# Fitting an antibody to a charged helical surface

The site on this nucleotidyltransferase domain-containing protein mixes arginines and glutamates with aromatic and aliphatic side chains, mostly on helices. A binder, here an antibody Fv, must cover the nonpolar patches while compensating the charged groups it removes from water.

Target: MSRRLVRTGFTLVMSRWGGWTSDLDRSAELFGRYYPERLGQMRKAAVTARAPTADPAVLGLLIDDLGPWLAAEYTATHGERAPWP

Starting Fv: VH: QVQLQQSGPRLVRPSQTLSLTCAISGDSISSSSYVVSWIRQSPSRGLEWLGRTFSRSFNYNDYAVSVKSRITVNPDTSRNQFTLQLNSVTPEDTALYYCARWKRLGRGPGPAVLAYWGQGTLVTVSS VL: QSALTQPASVSGSPGQSITISCTGTSSDVDFDDDVNWYQQHPDKAPKVLLYEVSKRPSGVSSRFSGSKSGNTASLTISGLQAEDQADYHCSSFASFNDYVFGGGTKLTVL

Predicted structure:
Amino acid sequence: MSRRLVRTGFTLVMSRWGGWTSDLDRSAELFGRYYPERLGQMRKAAVTARAPTADPAVLGLLIDDLGPWLAAEYTATHGERAPWP
Amino acid sequence: QVQLQQSGPRLVRPSQTLSLTCAISGDSISSSSYVVSWIRQSPSRGLEWLGRTFSRSFNYNDYAVSVKSRITVNPDTSRNQFTLQLNSVTPEDTALYYCARWKRLGRGPGPAVLAYWGQGTLVTVSS
Amino acid sequence: QSALTQPASVSGSPGQSITISCTGTSSDVDFDDDVNWYQQHPDKAPKVLLYEVSKRPSGVSSRFSGSKSGNTASLTISGLQAEDQADYHCSSFASFNDYVFGGGTKLTVL
Repeated sequence: MSRRLVRTGFTLVMSRWGGWTSDLDRSAELFGRYYPERLGQMRKAAVTARAPTADPAVLGLLIDDLGPWLAAEYTATHGERAPWP
Repeated sequence: QVQLQQSGPRLVRPSQTLSLTCAISGDSISSSSYVVSWIRQSPSRGLEWLGRTFSRSFNYNDYAVSVKSRITVNPDTSRNQFTLQLNSVTPEDTALYYCARWKRLGRGPGPAVLAYWGQGTLVTVSS
Repeated sequence: QSALTQPASVSGSPGQSITISCTGTSSDVDFDDDVNWYQQHPDKAPKVLLYEVSKRPSGVSSRFSGSKSGNTASLTISGLQAEDQADYHCSSFASFNDYVFGGGTKLTVL
């Protein structure tokens, strides 16, 4: 879950940045250049991808806030459905 | 209309803490998402980005390596403002200090820029 | 020392075109689509002049244009006017969370 959030966020900015990376932390930071208001949530997603948690507050933030926003923004930017729910 | 109004002391003694504020008028930083940086300008170093803070997300701050050990930037939602503290100042910290808001410009997703700036506060560090 | 190098000053006469360069000097500077230019008149805060290398915010004259080749971005001002006399700063992201400015260029209109 968290890995896909970071990858989808990077996909949103990849063509504008003009490069790519497989590093989740770098992907989160590059996303934050375009969406600084969501950088904190994306950093949390990157940390959670490396160290999974059962913390309901963290999971709620990622699944119920960042995820739905990211799916909507992906659709608005690319005109197609995000690659995850 | 939204404005960034700066305030703070104009003279600070060496070794003391420099404290500045950047008040937001015309909007609520607890209701709206604000991403604010502090920038300083001196004849010898030009414009120098110092750090960035966020009004609504976790207090994940970004700091320039050059000041990272001495700087704190935070929102103060109860006063609708952002603050800068720089510890252990020396005359090398004499500069014109700005706060500025990050915003994306244009219609598509482009990178954020420092789109709106405060008026600046000239701070002298001297005995 | 800034990771972005600009000439300290440039000059031109009214009606001429001038170009201000901004060169990245470190592999940590990402120059692709995040090069910005700020114009600063005396005693004023900087304002965004160009973003994403060449894009103009609303209200910025088409006399200002930008380009990039390799690690060098260029700001070109055509039809130079007296009010163009100002300081010009390039900027870019460096590493994960740093934002850097060039040293600035003072433009004198002769």

Binder residues carry H: or L: for the heavy or light chain, target residues have no prefix, and numbering is sequential along each chain. All structures and effects on binding come from computation, not experiment. Each trial alters the best design so far, called the reference.

## H:P111W + L:D32I

Between the reference and the H:P111W + L:D32I variant, neither is predicted to bind better. Tryptophan rests against Y34 as proline does, while isoleucine gives up the aspartate's contact with W17. The starting design remains the reference.

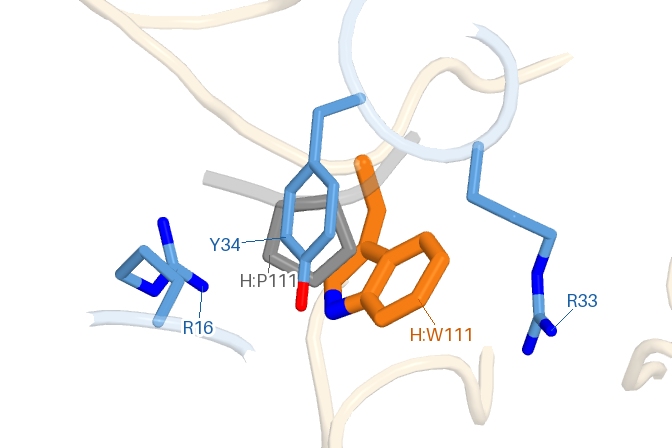
H:P111W near R16, R33 and Y34, with the old side chain gray, the new one orange and target residues blue. These views use one predicted model apiece and draw its polar contacts as dashes; the description keeps to bonds found in a majority of the models.

## H:P109Q + L:F96R

The H:P109Q + L:F96R variant is expected to bind about as well as the reference, which stays. Proline's packing against R16, Y35 and T77 dwindles to glancing contacts, and arginine abandons phenylalanine's place on R26 and E29. The binder shifts, breaking the H:R104 salt bridge to E37. These losses leave the even outcome unexplained.

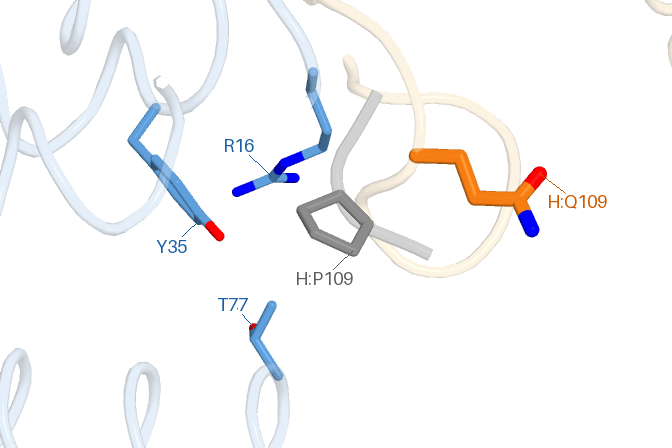
H:P109Q beside target residues R16, Y35 and T77.

## H:Y60R + L:D30G + L:D32Y + L:F93Y

H:Y60R + L:D30G + L:D32Y + L:F93Y renders predicted binding far weaker and is dropped. The variant cannot be placed reliably. Removing the L:D30 salt bridge to R33 and introducing arginine beside R43 and K44 may both spoil the charge match, but neither is tested alone.

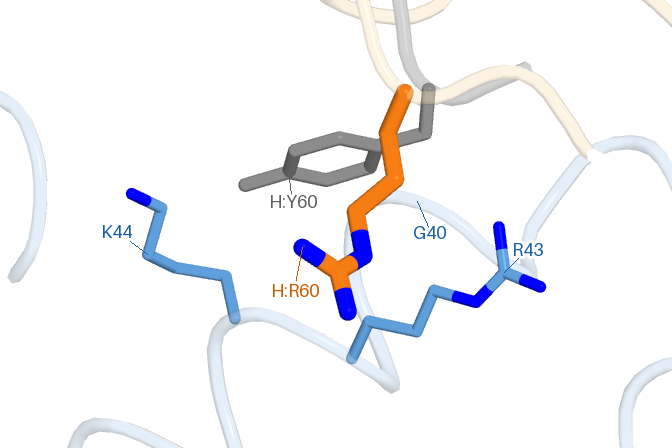
H:Y60R laid onto the reference pose, near target G40, R43 and K44.

## H:S57G + L:F93Y

With the reference as baseline, H:S57G + L:F93Y keeps computed affinity about level and is not adopted. Glycine loses serine's hydrogen bond to the E37 backbone, but H:S33 gains one, perhaps compensating. Tyrosine preserves the aromatic contact with R33.

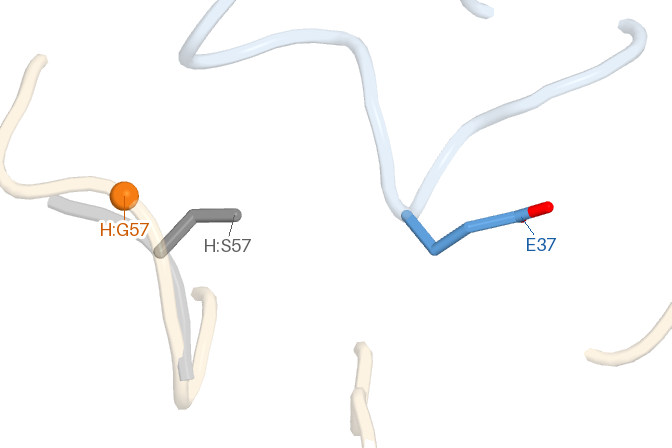
H:S57G beside target E37.

## H:R104F + H:P111L

Swapped into the reference, H:R104F + H:P111L impairs predicted binding and is set aside. No dependable structure emerges. In the reference, H:R104 lies against Y34 and Y35, hydrogen-bonds to the Y34 backbone and pairs with E37. Phenylalanine can make neither polar interaction, a plausible source of the loss.

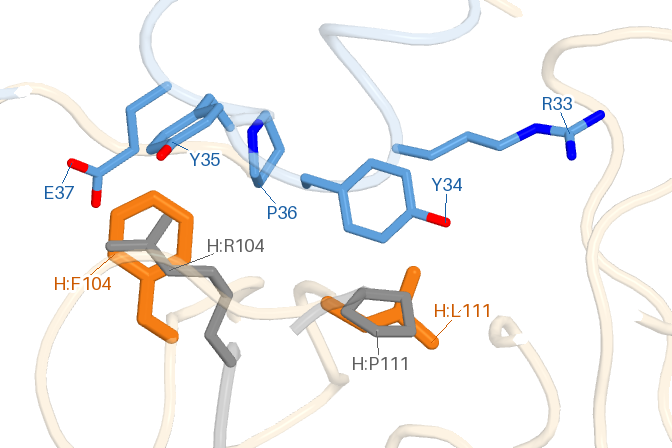
H:R104F + H:P111L along target residues R33 to E37.

## H:G108S + H:P111L

Of the reference and the H:G108S + H:P111L variant, the better predicted binder is the variant. Serine hydrogen-bonds to E73, where glycine has no lasting contact, and leucine extends proline's packing on Y34 to R33. Either addition could account for the gain, and both enter the reference.

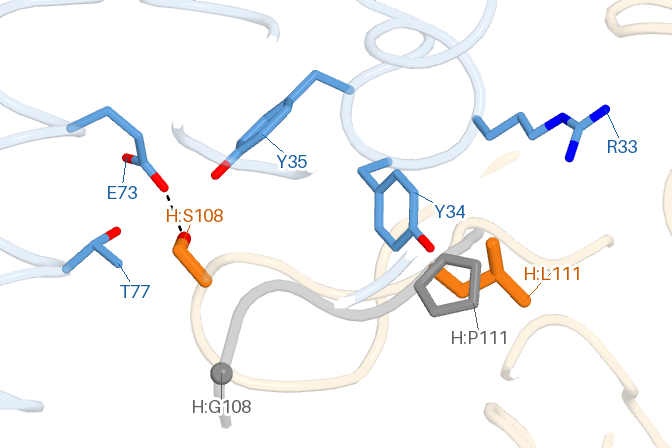
H:G108S + H:P111L among target R33, Y34, Y35, E73 and T77.

## H:G106E + L:D32G + L:F96D + L:N97T

The H:G106E + L:D32G + L:F96D + L:N97T variant is expected to bind more avidly than the reference, and replaces it. H:E106 reaches R16 from a previously idle position, and L:D96 adds a salt bridge where phenylalanine only packs against R26. Threonine settles against E29, while L:G32, like the aspartate before it, merely grazes W17. Pairing carboxylates with target arginines is the likeliest benefit, though no swap is isolated.

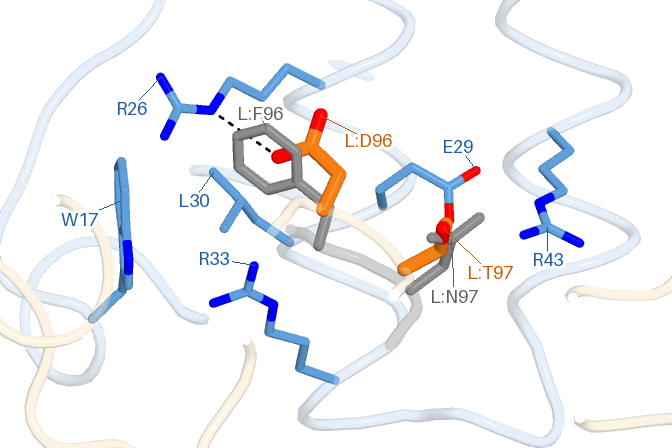
L:F96D + L:N97T near target residues including R26, E29 and R33.

## H:F54W + H:P109D

H:F54W + H:P109D makes the Fv a less potent binder in the model and is discarded. Tryptophan retains the L39 contact and adds a hydrogen bond to the P36 backbone. Aspartate loses proline's packing on Y35 and T77 and its backbone hydrogen bond to R16, and the salt bridges from H:E106 and L:E52 to R16 vanish. Proline may organize this loop, although the earlier glutamine variant loses similar contacts without a net penalty.

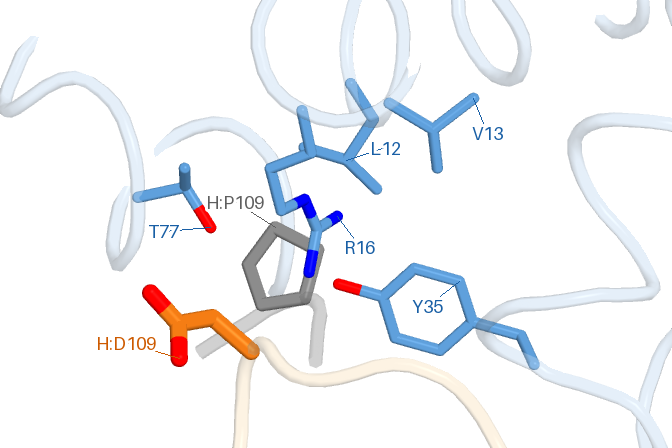
H:P109D among target L12, V13, R16, Y35 and T77.

## H:Y60N + L:D96G

Relative to the reference, H:Y60N + L:D96G holds predicted affinity near baseline and is not kept. Asparagine loses tyrosine's packing on R43 but retains the backbone hydrogen bond. Glycine gives up the R26 salt bridge while its backbone bonds to R33. New contacts from L:T97 to E29 and L39 may help balance the exchange.

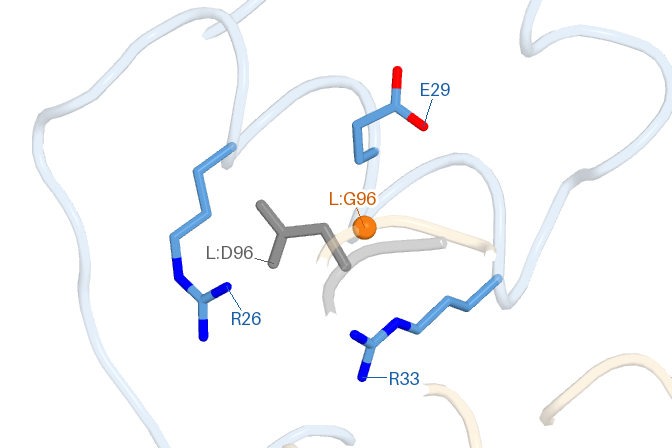
L:D96G beside target R26, E29 and R33.

## H:F54I + H:S57K + H:Y60L + L:G32N

Introduced into the reference, H:F54I + H:S57K + H:Y60L + L:G32N severely impairs modelled binding and is rejected. Its geometry is too uncertain to assign contacts. The swaps remove the rings lying on L39 and R43 and add a positive charge to a loop facing basic residues, any of which could contribute.

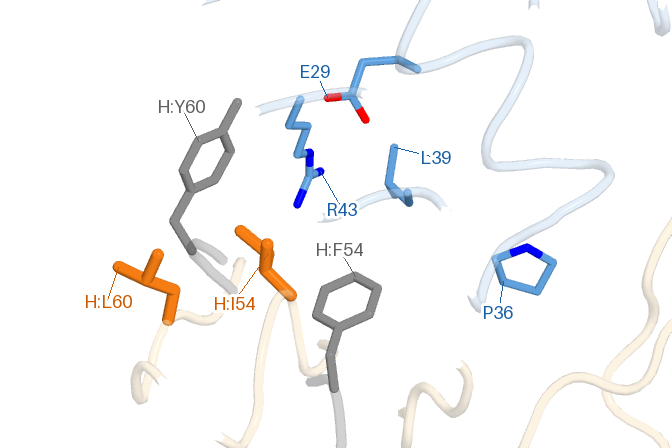
H:F54I + H:Y60L laid onto the reference pose, near target E29, P36, L39 and R43.

## H:S57N + H:R104I + H:G110V + L:D28Y

The H:S57N + H:R104I + H:G110V + L:D28Y variant is predicted to bind far less avidly than the reference, which stands. Again no trustworthy pose results. Of the replaced residues, only H:R104 makes substantial contacts, so its lost bonds to Y34 and E37 are the leading suspect. Valine might also strain a loop shaped around glycine.

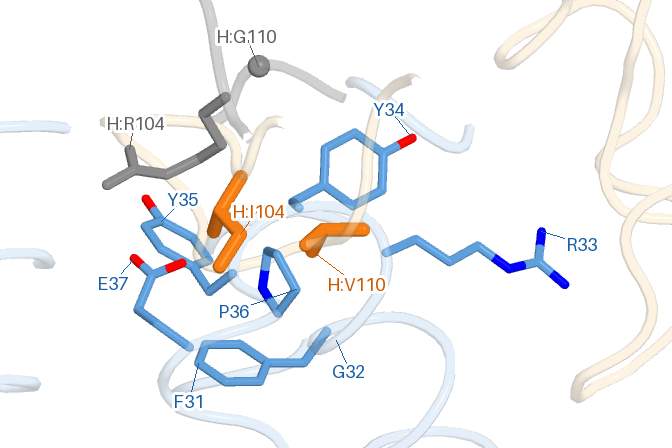
H:R104I + H:G110V laid onto the reference pose, along target residues F31 to E37.

## L:E52Q + L:F93L

Against the reference, L:E52Q + L:F93L lowers computed affinity and is left behind. Leucine still contacts R33, but neutral glutamine cannot sustain glutamate's salt bridge with R16. H:E106 also loses its bridge to R16, and H:R104 releases Y34. Poorer charge compensation plausibly outweighs a new pairing of H:R56 with D65, though losing the aromatic ring may matter too.

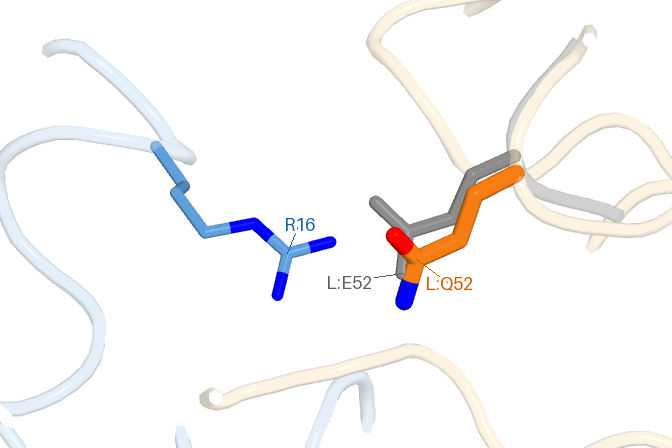
L:E52Q beside target R16, with the old binder laid onto the new pose.

## H:N59G + H:Y60S

Of the reference and the H:N59G + H:Y60S variant, neither has a predicted edge, so the reference stays. Glycine drops asparagine's contacts with G40 and R43. Serine loses tyrosine's packing but keeps the backbone hydrogen bond to R43. As with H:Y60N, the ring appears dispensable.

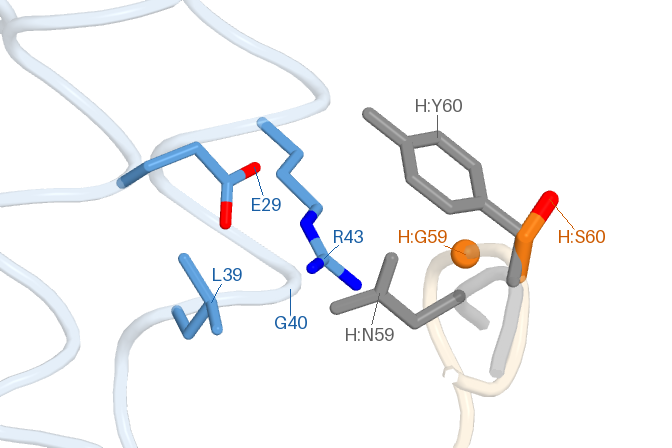
H:N59G + H:Y60S near target E29, L39, G40 and R43.

## H:S108G + L:S95G

H:S108G + L:S95G renders the Fv a more potent binder by prediction, and it becomes the reference. By now H:S108 has lost its E73 bond and only brushes Y35, and glycine's contacts are similarly faint. L:G95 retains the backbone hydrogen bond to R33. Elsewhere, H:S33 bonds to the E37 backbone, H:R56 pairs with D65 and H:P109 reaches target L12. The glycines may let the loops settle more closely.

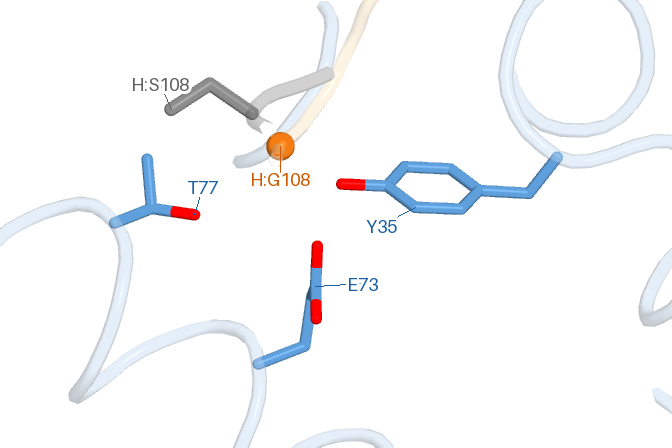
H:S108G beside target Y35, E73 and T77.

## H:L111R + L:F93Y

Placed in the reference, H:L111R + L:F93Y leaves predicted binding essentially unaltered and is not retained. Arginine lies against R33 and Y34 as leucine does, but brings like charge close to R33. Tyrosine loses phenylalanine's steady contact with R33. Rearranged contacts around E37, G40 and Q41 do not clearly explain why this is tolerated.

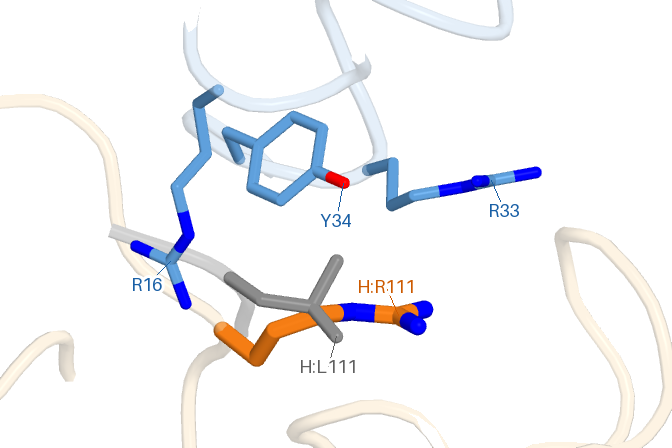
H:L111R near target R16, R33 and Y34.

## The resulting design

The best design carries H:G106E + H:P111L + L:D32G + L:S95G + L:F96D + L:N97T, with H:G108 restored. It is predicted to bind far better than the start, with moderate confidence in the modelled interface.

Final Fv: VH: QVQLQQSGPRLVRPSQTLSLTCAISGDSISSSSYVVSWIRQSPSRGLEWLGRTFSRSFNYNDYAVSVKSRITVNPDTSRNQFTLQLNSVTPEDTALYYCARWKRLERGPGLAVLAYWGQGTLVTVSS VL: QSALTQPASVSGSPGQSITISCTGTSSDVDFGDDVNWYQQHPDKAPKVLLYEVSKRPSGVSSRFSGSKSGNTASLTISGLQAEDQADYHCSSFAGDTDYVFGGGTKLTVL

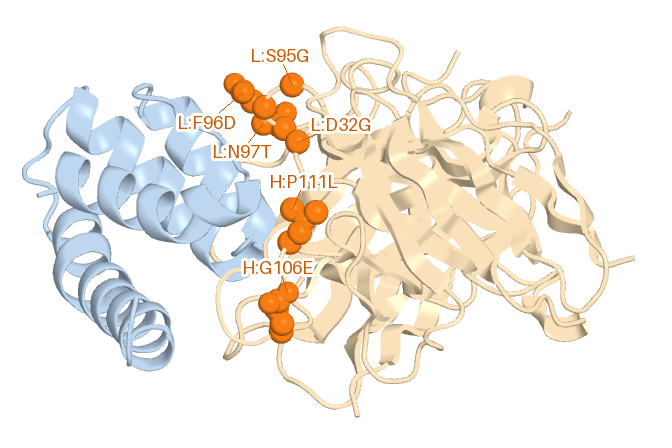
The final complex, with the target pale blue, the binder pale orange and side chains that differ from the start as orange spheres.

## What this target wants

The predictions favor carboxylates facing the target's arginines: H:E106 and L:E52 at R16, L:D96 and L:D30 at R26, L:D30 and L:D34 at R33, and H:D62 at R43. They also favor arginine at H:104, which combines packing on Y34 and Y35 with a salt bridge to E37.

Nonpolar cover comes from H:F54 on target L39, H:P109 on Y35, H:L111 on R33 and Y34, and L:F93 on R33. Where the backbone supplies the hydrogen bond, as at H:60 and L:95, small residues can suffice.

Because swaps come in groups, individual roles remain inferences. The predictions nonetheless discourage hydrophobic replacements for H:R104, removal of the charges at L:D30 or L:E52, and added positive charge near R43 and K44.